# Designing a minibinder for a YCII-related protein

The target is a YCII-related domain-containing protein from Actinomycetes: MLIVELAFTANSERLAGRPAHRALLQGLHEEGHLVAAGPWADDTGALLVFDVERGELDRLLEADPYYRTPGVEVLGVREWAPVVGRGQLATPAAPGPPHR

The starting binder has 77 residues: GSEEEEEESLRRYARRAAEILLEQAKEEGFDEEFYEKFKEAIEEAEKSSPKAFVSAIYKIAAEMEEEKEKKKKKKKQ

Co-folded model of the target and the binder:
């Protein structure tokens, strides 16, 4: 899975873009591409968990202008292999990296 | 994944996002003239590239948020 971390600063454009962005995330979730997304409890940033290949993630990040909105910064993209989880997090079907 | 399948996927989730926004506007009690204007804008934008469609969704959502704020201010007066 691919983890995207965002940092937020105060900006009216970020707040104005939030409803559209959340609707797009819902559509991605229904398509099975997004596992979970949400802001940190203190609203200083967000975490997004994607179940797609890196090439598709790059296209999704490019297609949605939210990630380039003033007040939104993409801190990074990291590959994540959950060892335990529920639902979409529970079980990769294919061989993954070795567990420790 | 072919390029056609990837573009179709982008259009599907963008279309779903547009439906979610319009449904939220109905729940907020926006008038029919507002819906028709935005429904036409969505239909026209869907004919363009997937990225242009997504950008149009943002513009429409911003206009919806502005209208919600106007209704709240009018209620307080």
């Amino acid at each position: 899975m691919l983890i995207v971390e965002l940092a937020f600063t105060a900006n009216s454009e970020r707040l104005a873009g939030r409803p559209a962005h959340r609707a797009l995330l819902q559509g991605l979730h229904e398509e099975g591409h997004l596992v979970a997304a949400g802001p940190w409890a203190d609203d200083t940033g967000a975490l997004l968990v994607f179940d797609v290949e890196r090439g598709e993630l790059d296209r999704l990040l490019e297609a949605d202008p939210y990630y380039r909105t003033p007040g939104v910064e993409v801190l990074g993209v990291r590959e994540w292999a959950p060892v335990v989880g529920r639902g979409q997090l529970a079980t990769p079907a294919a061989p993954g990296p070795p567990h420790r | 994944g072919s390029e056609e399948e990837e573009e179709e996927s982008l259009r599907r989730y963008a279309r779903r996002a547009a439906e979610i926004l319009l449904e939220q506007a109905k729940e907020e009690g926006f008038d029919e003239e507002f819906y028709e204007k935005f429904k036409e804008a969505i239909e026209e934008a869907e004919k363009s590239s997937p990225k242009a469609f997504v950008s149009a969704i943002y513009k429409i959502a911003a206009e919806m948020e502005e209208e919600k704020e106007k209704k709240k201010k009018k209620k307080k007066q």

The site is mostly helical. It includes the target's stretch from Gly17 to His33, where nonpolar Ala23, Leu24 and Leu28 lie among polar and acidic residues, and a second stretch from Glu56 to Tyr66. The binder faces it with helices 1 and 3.

All structures and binding outcomes here are computed predictions, not measurements. Mutations are always in the binder, and each mutant is built from and compared with the current lead, the best design so far.

1. Q: Would you expect I20P to help this binder engage the target? A: No, it should severely hinder engagement. The binder's Ile20, in helix 1, rests against target Ala23 and Gln26. With proline there, no reliable complex emerges. Proline lacks a backbone NH and probably disrupts the helix.

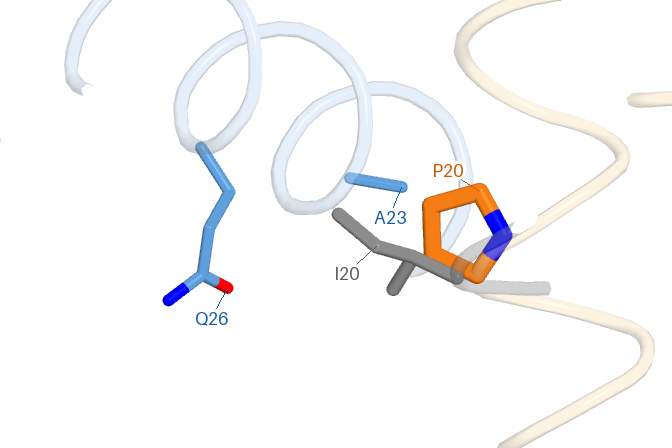
I20P beside target Ala23 and Gln26, with the old side chain gray, the new one orange and target residues blue. In every panel, a dashed line is a polar contact in that particular model; the text follows the consensus of the predictions, so the two can differ.

2. Q: Would I20M/I57V likely compromise the binder's hold? A: Yes, a weaker hold is predicted. Met20 keeps isoleucine's partners, while Val57 in helix 3 sits more snugly against target Ala20 and Leu24 than Ile57 does. These contacts do not explain the decline.

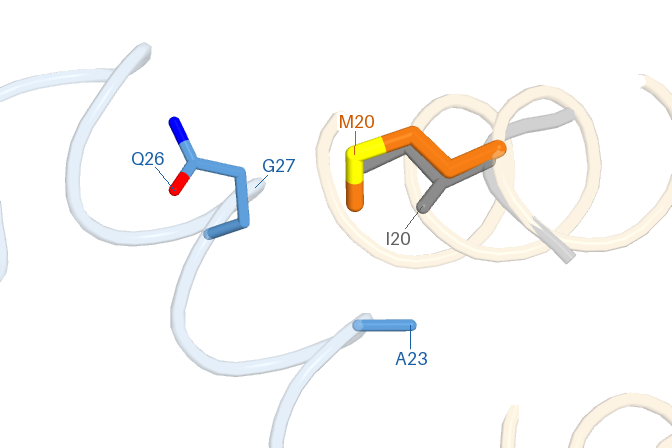
I20M with target Ala23, Gln26 and Gly27.

3. Q: Which is predicted to bind more tightly, I20G/V54A or the current lead? A: The current lead, by far. The mutant has no dependable placement. Glycine removes the side chain meeting target Ala23 and Gln26 and may loosen helix 1. Alanine shortens a helix 3 valine that only grazes target Leu24 and Ala63 through Pro65. Either could contribute.

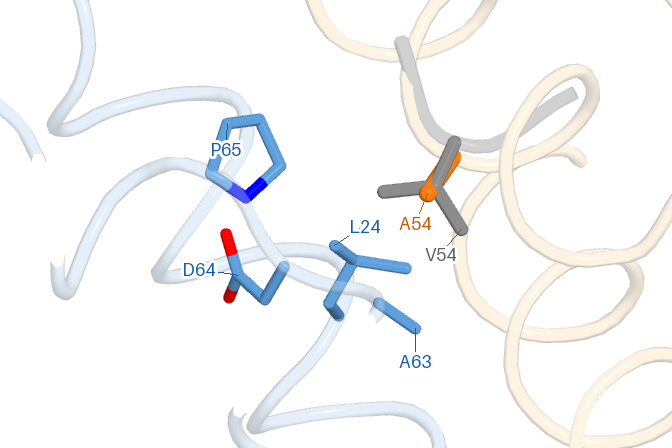
V54A with target Leu24, Ala63, Asp64 and Pro65.

4. Q: Does E6M/K74A still hold the target as well as before? A: Yes, and it is predicted to do better, becoming the current lead. In helix 1, Met6 gives up glutamate's salt bridge to target Arg59 but still lies against that residue, plausibly suiting its hydrocarbon stem. Position 74 in helix 3 has no lasting target contact either way, though its contribution cannot be separated out.

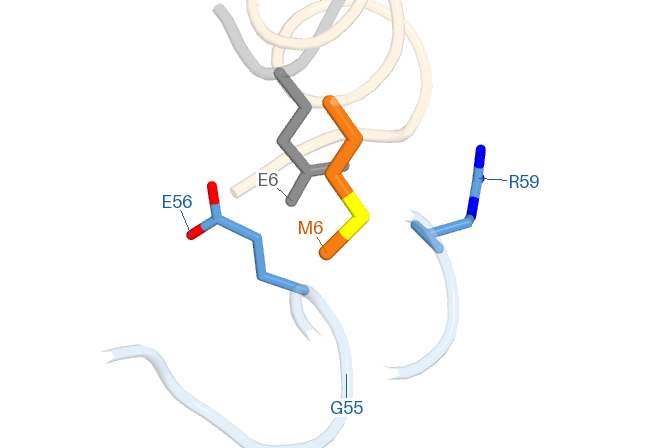
E6M with target Gly55, Glu56 and Arg59.

5. Q: Good or bad for binding: I20W/Y58L? A: Very bad, by prediction, with no credible complex. The binder's Tyr58, in helix 3, nestles among target Gly17, Ala20, His21, Leu24, Pro65 and Tyr66 and hydrogen-bonds to target Asp64. Leucine lacks both its ring and its hydroxyl. Tryptophan may also fit poorly in Ile20's place.

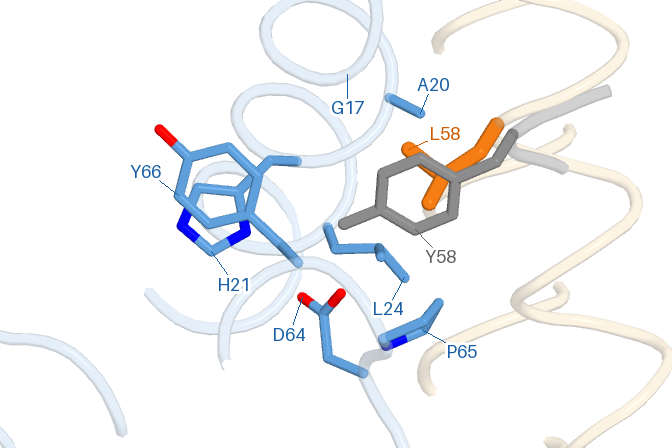
Y58L laid onto the earlier design's pose, with target residues including Ala20, Leu24, Asp64 and Pro65.

6. Q: Does A17L/E65D leave the target bound more firmly? A: No, much less firmly in the model. Leu17 in helix 1 still meets target Ala23 and Leu24, and Asp65 in helix 3 still meets target Pro19, but the binder shifts. Its Met6 leaves target Arg59, its Arg12 loses a salt bridge to target Glu31, and its Tyr13 moves from target Leu28 toward Leu24, Ala63 and Asp64. The larger leucine may force this rearrangement.

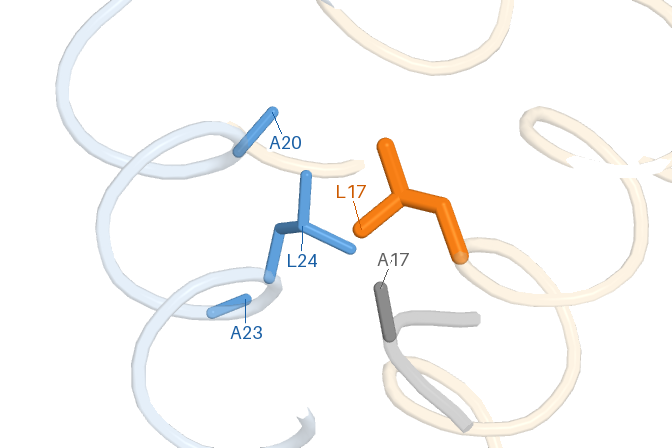
A17L with target Ala20, Ala23 and Leu24.

7. Q: Would you expect Y13M/I57V to help engagement? A: Yes, it should help, and both mutations enter the current lead. The binder's Tyr13, in helix 1, touches target Leu28, Glu31 and Leu60 and hydrogen-bonds to target His33. Met13 instead settles against target Leu24 and Leu28, a plausible match for a flexible, nonpolar chain. Position 57 only brushes target Ala20 before and after. The gain belongs to the pair, and comes despite binder Tyr58 losing target His21 and Tyr66 and binder Glu65 losing target Pro19.

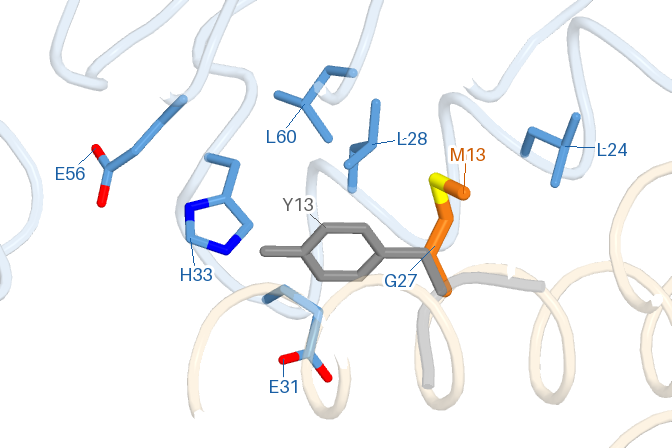
Y13M with target residues including Leu24, Leu28, Glu31 and His33.

8. Q: Would E3T/I20E likely compromise the hold? A: Yes, the predicted loss is large. Thr3 in helix 1 replaces a salt bridge to target Arg59 with a hydrogen bond and close contact. Glu20 only skims target Ala23 and Gln26, while binder Arg16 and Leu21 lose target Gly27 and Ala23, respectively. A charge may be a poor substitute for isoleucine's nonpolar surface.

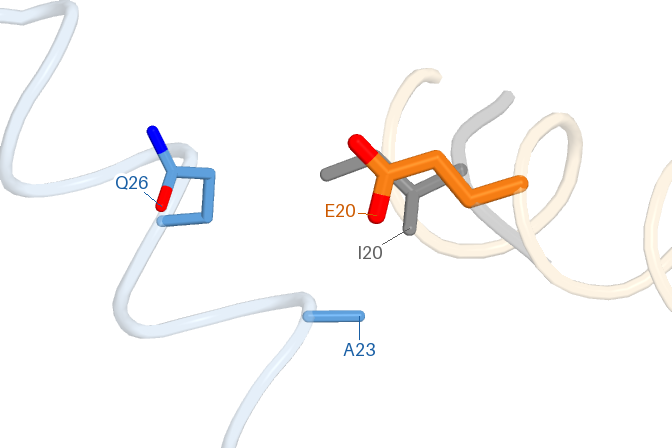
I20E with target Ala23 and Gln26.

9. Q: Which should bind more tightly, I20M/Y58D or the current lead? A: The current lead, by a wide predicted margin. No trustworthy arrangement appears. Met20 allows a complex in mutant 2, which casts suspicion on Asp58: it removes the ring and would put negative charge near target Asp64.

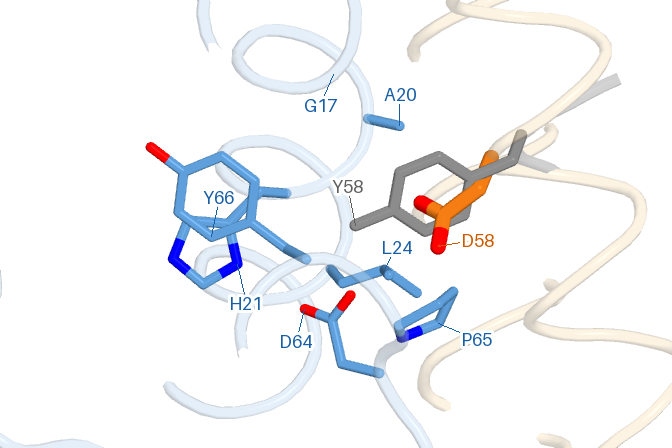
Y58D with target residues including Ala20, Leu24, Asp64 and Pro65.

10. Q: Does G1Q hold on as well as before? A: Yes, about as well in the prediction. Neither glycine nor glutamine at the binder's N-terminal tip makes steady contact with the target. The current lead stays.

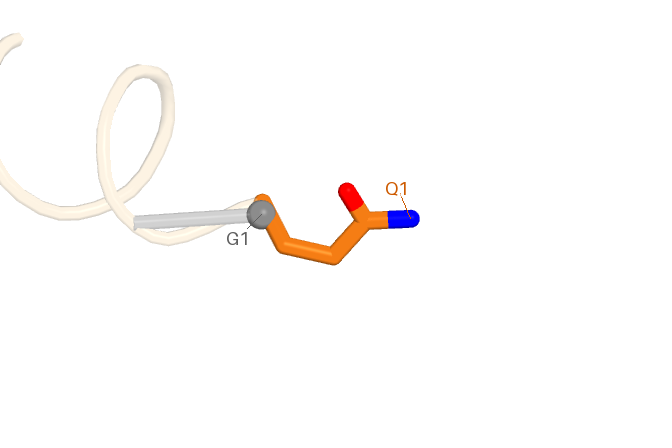
G1Q, with no target residue close enough to draw.

11. Q: Good or bad for binding: I20A/Y58K? A: Predicted to be very bad, with no convincing bound position. Alanine offers less surface to target Gln26. Lysine could in principle pair with target Asp64, but cannot reproduce tyrosine's flat face against target Ala20, Leu24 and Pro65. Either loss could matter.

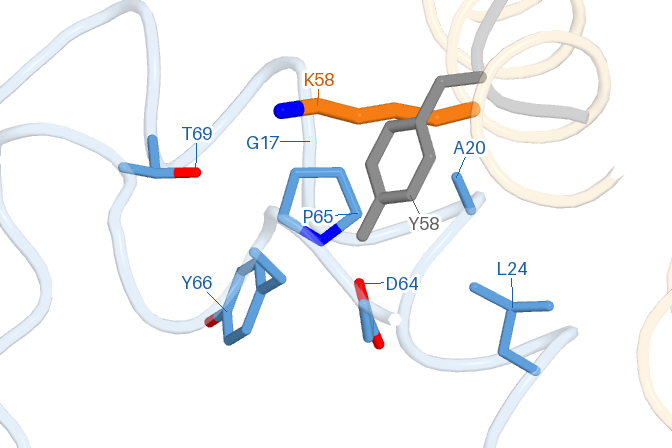
Y58K with target residues including Ala20, Leu24, Asp64 and Pro65.

12. Q: Does S9K leave the target bound more firmly? A: Yes, more firmly in the model, making it the current lead. Ser9 in the binder's helix 1 hydrogen-bonds to target His33. Lys9 instead lies along that histidine and forms a salt bridge with target Glu56. Its reach and positive charge probably account for the gain.

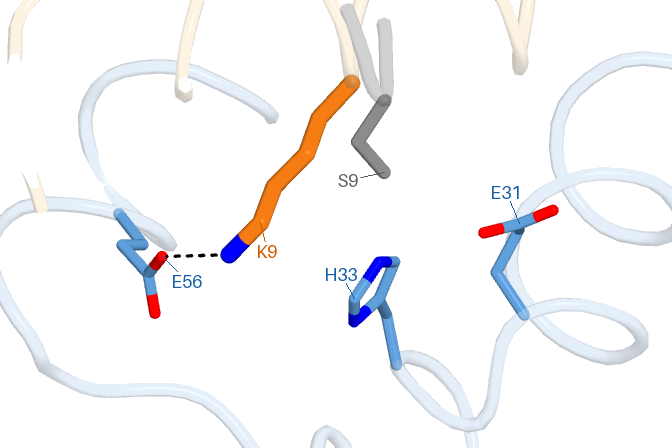
S9K with target Glu31, His33 and Glu56.

13. Q: Would you expect G1Q to help engagement now that the binder carries Lys9? A: No, predicted engagement is essentially unaffected. Gln1 again finds no stable partner. Binder Leu10 and Val57 pick up target Leu60 and Leu24, respectively, without a clear benefit, and glycine is kept.

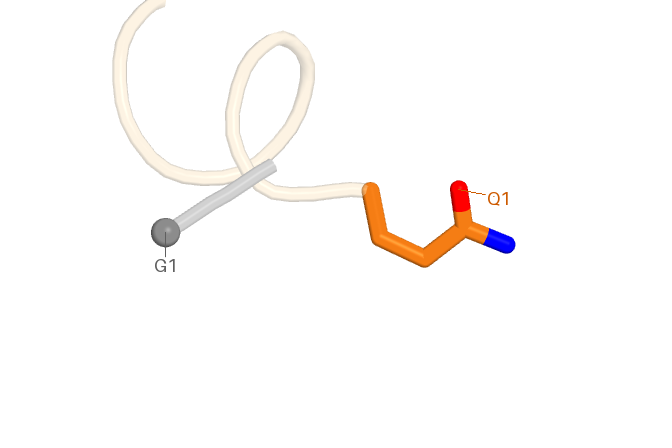
G1Q, with the old binder laid onto the new pose and no target residue close enough to draw.

14. Q: Would E63A likely compromise the hold? A: Unlikely; the predicted hold stays about the same. This helix 3 position has no persistent target contact with either side chain. Binder Val57 gains contact with target Leu24, but the current lead stands.

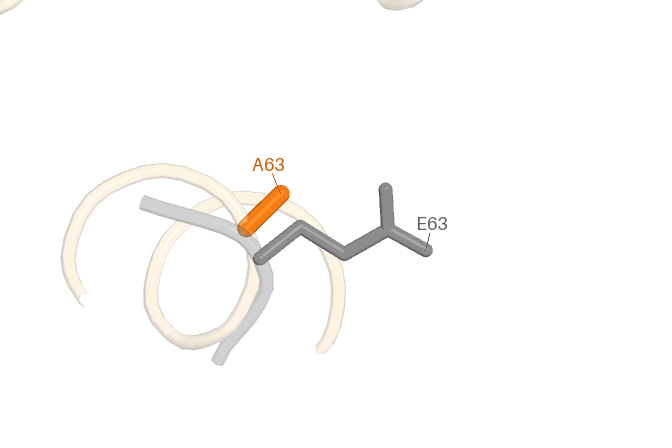
E63A, with no target residue near enough to show.

15. Q: Which should bind more tightly, E7K/A17R or the current lead? A: The current lead is predicted to be far tighter, and the mutant cannot be placed reliably. Lys7 in helix 1 reverses a charge at the fringe of target Arg59. Arg17 brings bulk and charge where alanine meets target Ala23 and Leu24. Crowding would also fit mutant 6, though neither mutant isolates position 17.

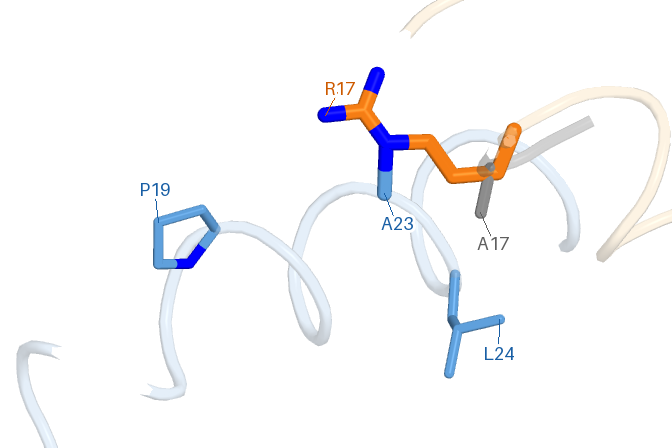
A17R with target Pro19, Ala23 and Leu24.

16. Q: Does R12V/Y58G hold on as well as before? A: No, its modelled hold is much weaker. Val12 in helix 1 touches target Glu31 but cannot keep arginine's salt bridge. Gly58 merely grazes target Ala20, giving up the ring's contacts and the hydrogen bond to target Asp64. New contacts from helix 3 to target Pro19 and Leu24 apparently do not compensate.

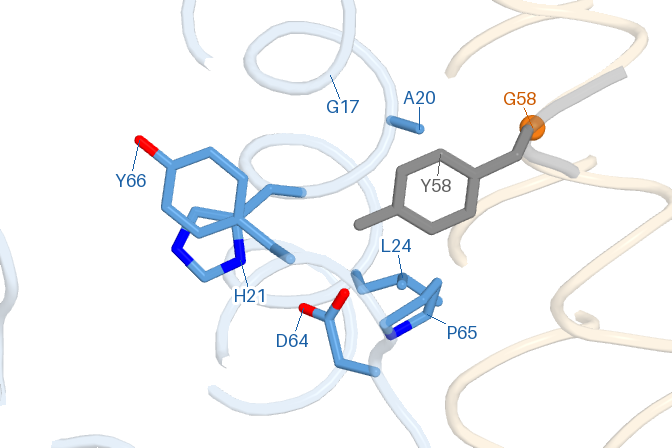
Y58G with target residues including Gly17, Ala20, Leu24, Asp64 and Pro65.

17. Q: Good or bad for binding: L21A/A61T? A: Bad, according to the prediction. Ala21 in helix 1 loses leucine's contact with target Ala23, while Thr61 in helix 3 keeps target Ala20 and adds Pro19. Binder Arg16 stops nestling against target Gly27 and Glu30. These losses seem to outweigh the gains, which include a salt bridge from binder Lys51 to target Glu62.

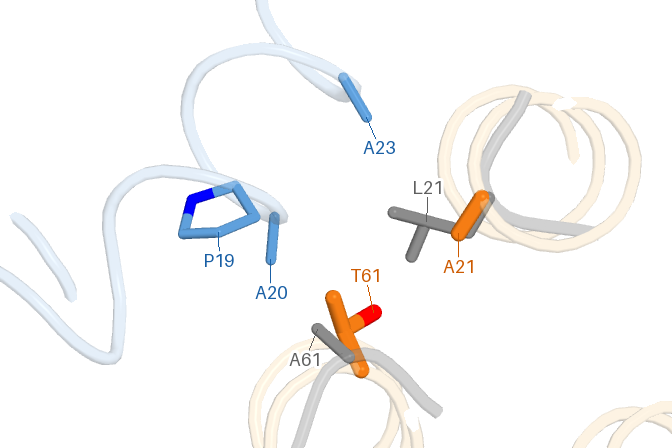
L21A/A61T with target Pro19, Ala20 and Ala23.

The best design overall is mutant 12, carrying E6M/S9K/Y13M/I57V/K74A. It has a confidently modelled interface and is predicted to bind far better than the starting binder.

Its sequence is: GSEEEMEEKLRRMARRAAEILLEQAKEEGFDEEFYEKFKEAIEEAEKSSPKAFVSAVYKIAAEMEEEKEKKKKAKKQ

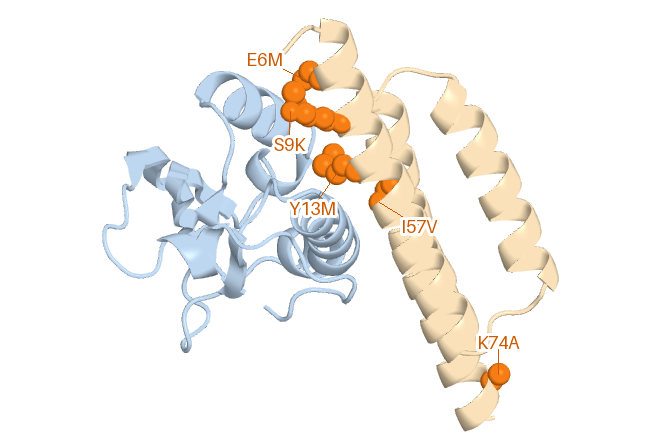
The final complex, with the target pale blue, the binder pale orange and side chains that differ from the start as orange spheres.

## What this target wants

The predictions favor a nonpolar center. On helix 1, binder Met13 covers target Leu24 and Leu28, small Ala17 fits against target Ala23 and Leu24, Ile20 meets target Ala23 and Gln26, and Leu21 meets target Ala23. On helix 3, binder Tyr58 supplies a broad ring and a hydrogen bond to target Asp64, with compact Val57 and Ala61 beside target Ala20.

Around this center, the predictions favor complementary charges: binder Lys9, Arg12 and Arg16 for target Glu56, Glu31 and Glu30, respectively, and binder Glu3 for target Arg59. Binder Met6 adds nonpolar contact with target Arg59 and Leu60. Among the retained mutations, only S9K is shown to help on its own.

The predictions argue against replacing binder Ile20, especially with proline, replacing Tyr58, enlarging Ala17 or trimming Leu21, although most of that evidence comes from paired mutations. The changes tried at binder positions 1 and 63, away from the interface, make little predicted difference.